Researcher: The target is glutathione peroxidase from Spermatophyta: MAAASSATSVHDFTVKDASGKDVDLSVYKGKVLLIVNVASQCGLTNSNYTELSQLYPKYKDQGFEILAFPCNQFGGQEPGTNDEIVQFACTRFKAEYPIFDKVDVNGNNVSPLYKFLKSSKGGFFGDSIKWNFSKFLVDKEGHVVDRYAPTTSPMSIEKDIKKLL

The starting minibinder is: GLSPEAQRKIRRILKNFYRVYRRLQRRLKRVLNDKSLSPAERKKKAKQVLDFMGFAVYLAGFQIAKVINGDDKDMDDGAFDKVPPENQ

Computed backbone of the complex, before any changes:
Amino acid sequence: MAAASSATSVHDFTVKDASGKDVDLSVYKGKVLLIVNVASQCGLTNSNYTELSQLYPKYKDQGFEILAFPCNQFGGQEPGTNDEIVQFACTRFKAEYPIFDKVDVNGNNVSPLYKFLKSSKGGFFGDSIKWNFSKFLVDKEGHVVDRYAPTTSPMSIEKDIKKLL
Amino acid sequence: GLSPEAQRKIRRILKNFYRVYRRLQRRLKRVLNDKSLSPAERKKKAKQVLDFMGFAVYLAGFQIAKVINGDDKDMDDGAFDKVPPENQ
Repeated sequence: MAAASSATSVHDFTVKDASGKDVDLSVYKGKVLLIVNVASQCGLTNSNYTELSQLYPKYKDQGFEILAFPCNQFGGQEPGTNDEIVQFACTRFKAEYPIFDKVDVNGNNVSPLYKFLKSSKGGFFGDSIKWNFSKFLVDKEGHVVDRYAPTTSPMSIEKDIKKLL
Repeated sequence: GLSPEAQRKIRRILKNFYRVYRRLQRRLKRVLNDKSLSPAERKKKAKQVLDFMGFAVYLAGFQIAKVINGDDKDMDDGAFDKVPPENQ
């Protein structure tokens, strides 16, 4: 693990993709990132995945990327395997952006990336992730520039994404 | 002081919150009384309901803060209906 306590950028982290392979996030240098914890069985699932699939094709060729991290910590609403999660998102909502290995976003086993994201931008009522579909906006240098509540729609973030491109 | 409009919005938020929260309380009672569930299944289902109750509290506080701060122009009165999972 890179020295997470001295990290200044999301690019300093390694995560696992859906197949369990390491992905060094430095591959995303120069891209604006929207990082979202996702779930398949949430009341917010349909609207969020629909809008993420509208947003991504508009800007992917301009250096925009969505990084989706499944998480089962909120209501147990992401119980499936990585393969089931990817198949659901891809076949139902035409998700073309990467969906990574399921992670914890809070608690003792929190993903080091999420520990960094939370420390970089606090949310309403503190740093912890409050529900499915919390969003972090990251600039081309890997700095967390904003954080959005679960109820903030992906399309409402579009203007902020454009400013960073 | 809060404007009469802001006070009305907050009362509407609280009305929506209590509607959802009372529904969740009834669901919790049903889970706790369901003798067909194993102890592990009951604990898991009860935790899921408690998670939803916690999110309802968070949502109420978040919406009330937006009204107080004047950030409420795009608030959705139906947001509380999205607390239960889809297809339940």

Modeller: The structures and binding effects described here, however plausible, are predictions and not measurements.

Researcher: The binder's F52 rests against the target's Q77 and W131. What does F52Y do?

Modeller: It comes out behind the starting design in the prediction. Y52 still meets W131 and now hydrogen bonds to Q77, but that bond may not repay the cost of taking a hydroxyl out of water.

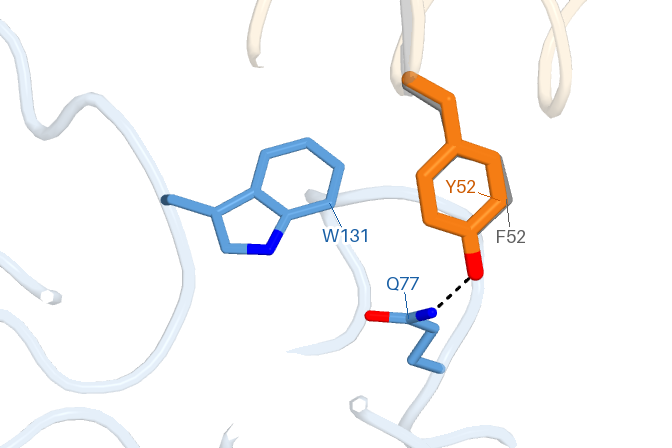
F52Y beside target Q77 and W131, with the old side chain gray, the new one orange and target residues blue. Only one of the repeated predictions is pictured each time, with dashes for its possible hydrogen bonds; the text follows the consensus of the predictions, so the two can differ.

Researcher: What about Y58L, G61W and K82H together? Y58 lies against target F124, F125 and K130, G61 grazes both phenylalanines, and K82 meets target G43 and L44.

Modeller: The combination is predicted to be very damaging. No reliable bound arrangement emerges, so contacts cannot show which change is responsible.

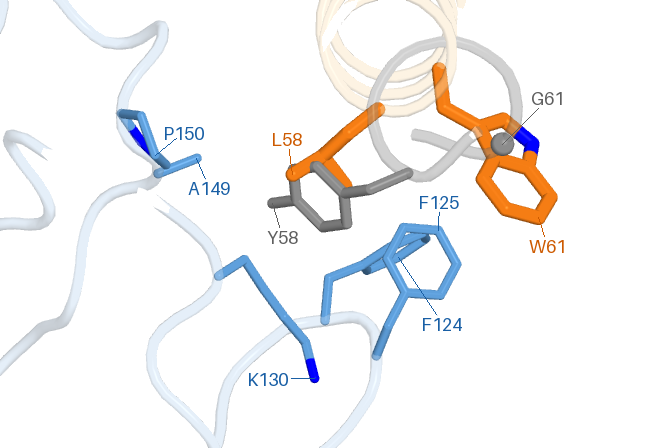
Y58L and G61W near target F124, F125 and K130.

Researcher: And Q48N with A79L? Q48 touches target G75, while A79, in the binder's third helix, has no lasting contact.

Modeller: This mutant scores above the starting design and becomes the parent sequence for further changes. N48 keeps G75 and hydrogen bonds to the backbone of target G76, while L79 reaches target T151. Binder F52 and Y58 also pick up target G75 and P150, respectively. The shorter amide may fit the glycine-rich loop better, and leucine may fill empty space, but their contributions cannot be separated.

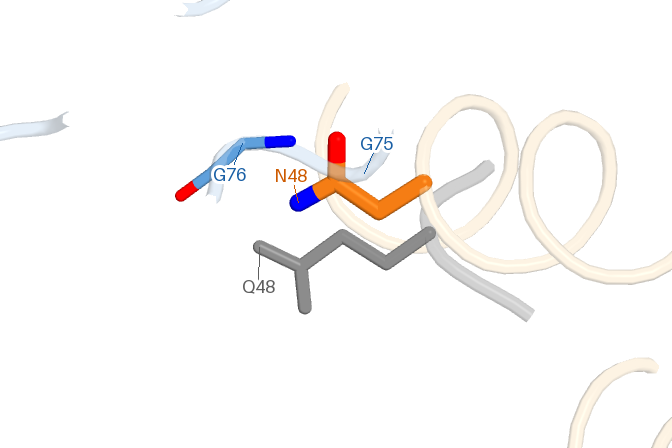
Q48N beside target G75 and G76.

Researcher: Binder F55 sits against target W131. How does F55Y fare?

Modeller: It scores far below the parent sequence and cannot be placed on the target with confidence. The added hydroxyl may be hard to accommodate in this particular sequence, though there are no contacts to confirm that.

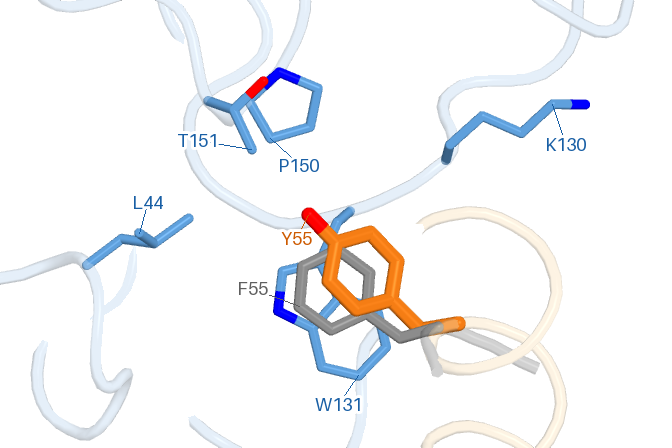
F55Y laid onto the parent's pose, near target K130, W131 and P150.

Researcher: F62 contacts target F124 and A149. What happens with F62E?

Modeller: The mutant is predicted to bind more tightly, so E62 is carried forward. The glutamate lies against target T151 and hydrogen bonds to it. A polar partner within reach may explain why it can replace an aromatic ring here.

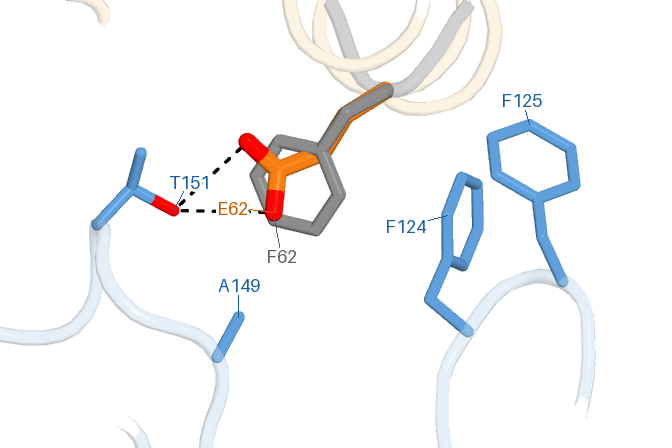
F62E with target F124, A149 and T151.

Researcher: What of K47S with E62I? K47 hydrogen bonds to the backbone of target Q73, and E62 has that bond to T151.

Modeller: The pair comes out behind in the prediction. S47 makes no stable contact, and I62 only brushes target F125 and A149. Serine is probably too short, and isoleucine's side chain cannot hydrogen bond, so either loss could matter.

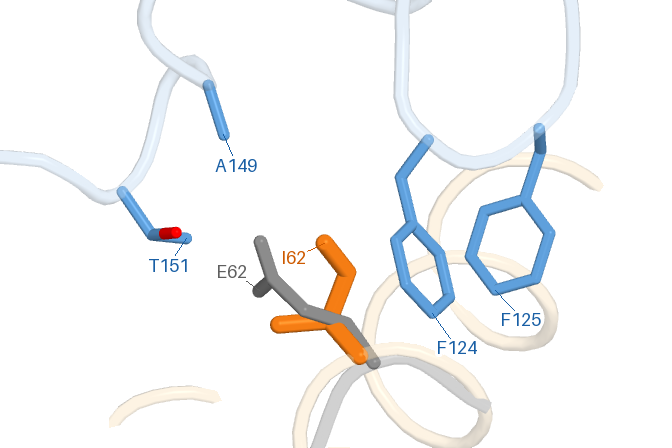
E62I with target F125, A149 and T151.

Researcher: F52 now touches target G75, Q77 and W131, and F55 shares W131. How do F52I and F55L do?

Modeller: Predicted binding is weaker, and the binder sits differently. I52 merely skims target F124, F125, A149 and T151, while L55 meets W131, P150 and T151. Flat rings may hold the original placement around the tryptophan better than these smaller, branched side chains.

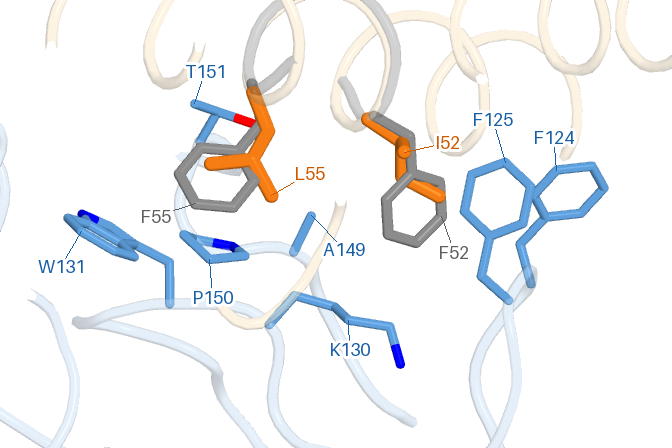
F52I and F55L near target F124, W131 and T151, with the old binder laid onto the new pose.

Researcher: Consider F55Y, G61I and P84F. F55 contacts target W131, G61 is just within reach of target F124 and F125, and P84 sits in a binder loop without a regular partner.

Modeller: Together they are predicted to be advantageous, and all three enter the parent sequence. Y55 lies against target K130 and W131, and I61 against F124 and F125. F84 has no regular partner either, and E62 loses its bond and contact with target T151. Isoleucine plausibly fills a hydrophobic gap left by glycine, but no mutant isolates it. Since F55Y alone scores far below its own parent, its effect seems to depend on the surrounding sequence.

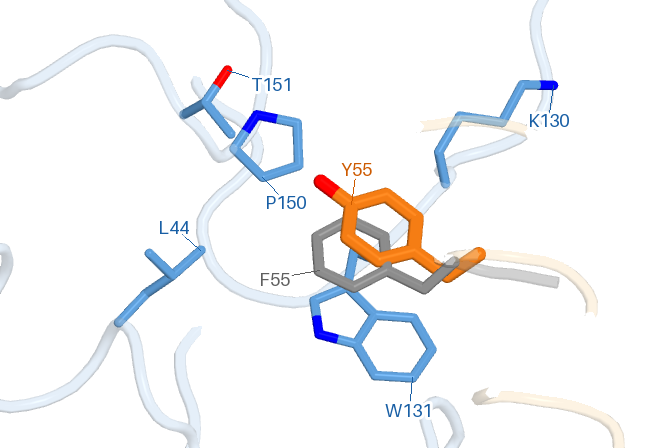
F55Y with target K130, W131 and P150.

Researcher: What about F52L, L59K and A65R? F52 meets target G75, Q77 and W131, L59 grazes target T151, and A65 touches target F124.

Modeller: This mutant falls far behind in the prediction, with no dependable placement. Removing a ring or putting long, charged side chains near nonpolar surface could each contribute.

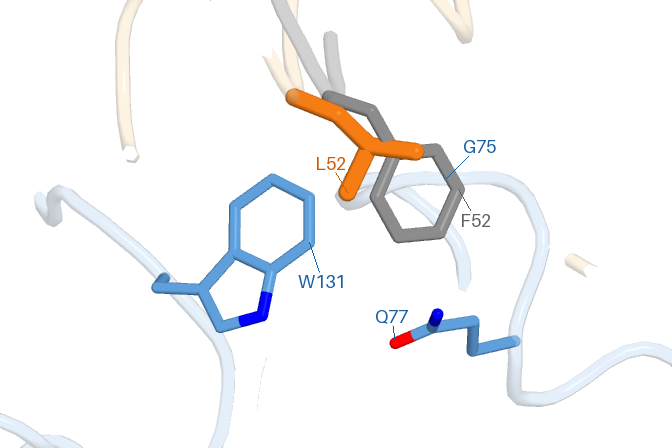
F52L beside target G75, Q77 and W131.

Researcher: And K47L, D51E and Y55E? K47 bonds to the target backbone at Q73. D51 does so at G75 while resting on G75 and W131, and Y55 contacts target K130 and W131.

Modeller: They are predicted to be severely damaging, and the binder's position is uncertain. Backbone hydrogen bonds need the right reach and chemistry, and a new carboxylate may suit the tryptophan surface poorly, but the causes remain entangled.

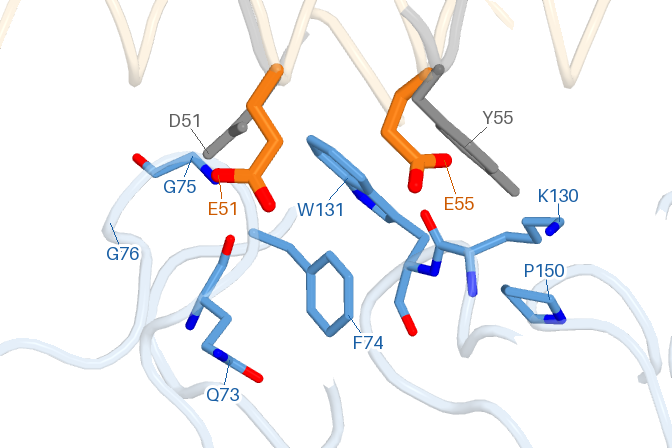
D51E and Y55E laid onto the parent's pose, near target G75, K130 and W131.

Researcher: How about Y55L, Y58W and L59I? On the target, Y55 touches K130 and W131, Y58 spans F124, F125 and K130, and L59 brushes T151.

Modeller: The mutant scores far below the parent sequence. L55 keeps only W131, I59 settles against T151, and W58 keeps K130 but trades the phenylalanines for target A149 and P150. Further along, binder N48 loses its bond to target G76, and F52 its contact with G75. The new shapes may nudge the helix away from both patches.

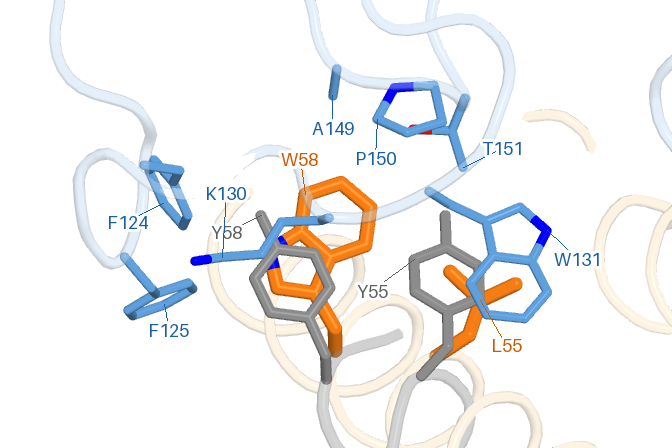
Y58W and Y55L with target K130, W131, A149 and P150.

Researcher: K47 bonds to target Q73, and L59 lightly touches target T151. What follows from K47L with L59T?

Modeller: Binding is predicted to be much weaker. Neither new residue holds a target contact. Binder E62 regains its bond to T151, but N48 loses its bond to target G76 and Y58 leaves target F124. Lysine may help anchor the helix, or L59 may support its placement; the pair cannot distinguish these.

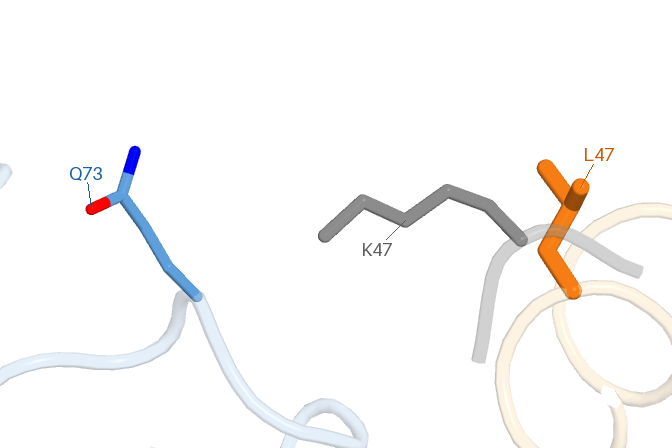
K47L beside target Q73.

Researcher: What does L59K do alone, given leucine's marginal contact with target T151?

Modeller: It comes out far behind in the prediction and yields no trustworthy bound structure. So faint a contact does not explain this. Perhaps the charge would be partly buried, or leucine supports the binder's own fold.

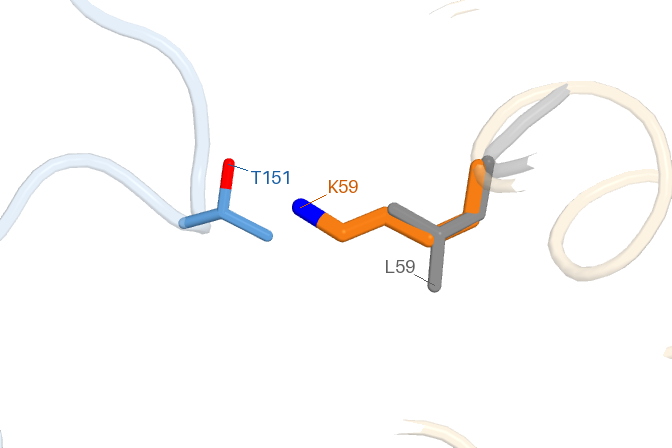
L59K laid onto the parent's pose, near target T151.

Researcher: And Y55E with A65V? Y55 rests on target K130 and W131, and A65 on target F124.

Modeller: The pair is predicted to be highly damaging, leaving the binding arrangement unresolved. Glutamate might seem a partner for K130, but it gives up the ring against W131, and valine may crowd F124. Neither change is tested alone.

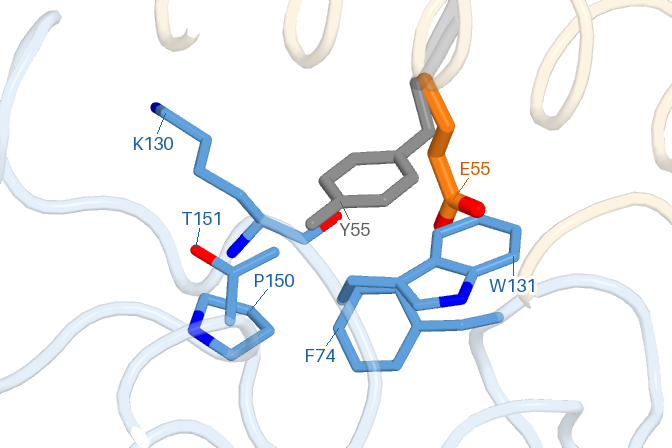
Y55E laid onto the parent's pose, near target K130 and W131.

Researcher: What happens with Y55W and Y58F? Both tyrosines touch target K130, with Y55 also on W131 and Y58 on F124 and F125.

Modeller: This mutant scores below the parent sequence. W55 keeps W131 but exchanges K130 for target P150, F58 retains the tyrosine's partners, and binder E62 bonds to target T151 again. The larger ring may fit less well at 55, or the hydroxyl at 58 may matter in a way the contacts do not show.

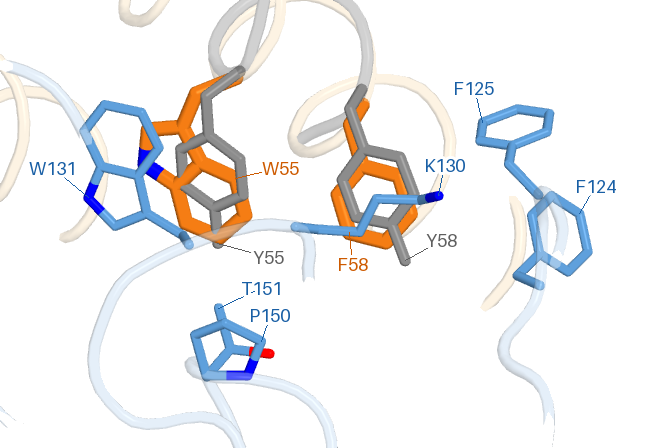
Y55W and Y58F with target F124, F125, K130, W131 and P150.

Researcher: Which design is best overall?

Modeller: The one carrying Q48N, F55Y, G61I, F62E, A79L and P84F. It scores far above the start and has a confidently predicted interface: GLSPEAQRKIRRILKNFYRVYRRLQRRLKRVLNDKSLSPAERKKKAKNVLDFMGYAVYLAIEQIAKVINGDDKDMDDGLFDKVFPENQ

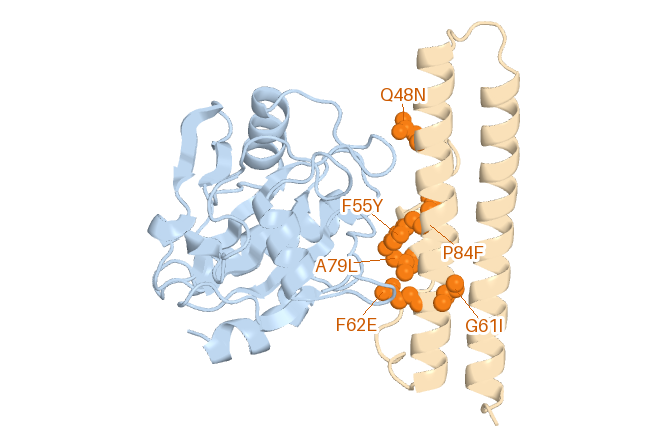
The final complex, with the target pale blue, the binder pale orange and side chains that differ from the start as orange spheres.

Researcher: What does this target want from a binder?

Modeller: The predictions favor a second helix that offers polar groups to one target loop and nonpolar surfaces to the aromatic residues beyond it. Binder K47, N48 and D51 hydrogen bond to the target backbone at Q73, G76 and G75, respectively. Rings at binder positions 52 and 55 cover target W131, with phenylalanine preferred at 52 and tyrosine at 55 favored only alongside other changes.

Binder Y58, a hydrophobic I61 and a small A65 cover the target's F124 and F125 patch. Glutamate is favored over phenylalanine at 62, although it ends up against target F124, and its bond to T151 appears dispensable. From the third helix, L79, K82 and V83 meet target T151, G43 and L44, respectively.

The clearest things to avoid in the binder are lysine at 59 and tyrosine at 52, each predicted to be damaging alone. With less certainty, because the changes come in groups, the predictions also disfavor replacing K47, removing the rings at 52, 55 or 58, and enlarging 55 or 58 to tryptophan.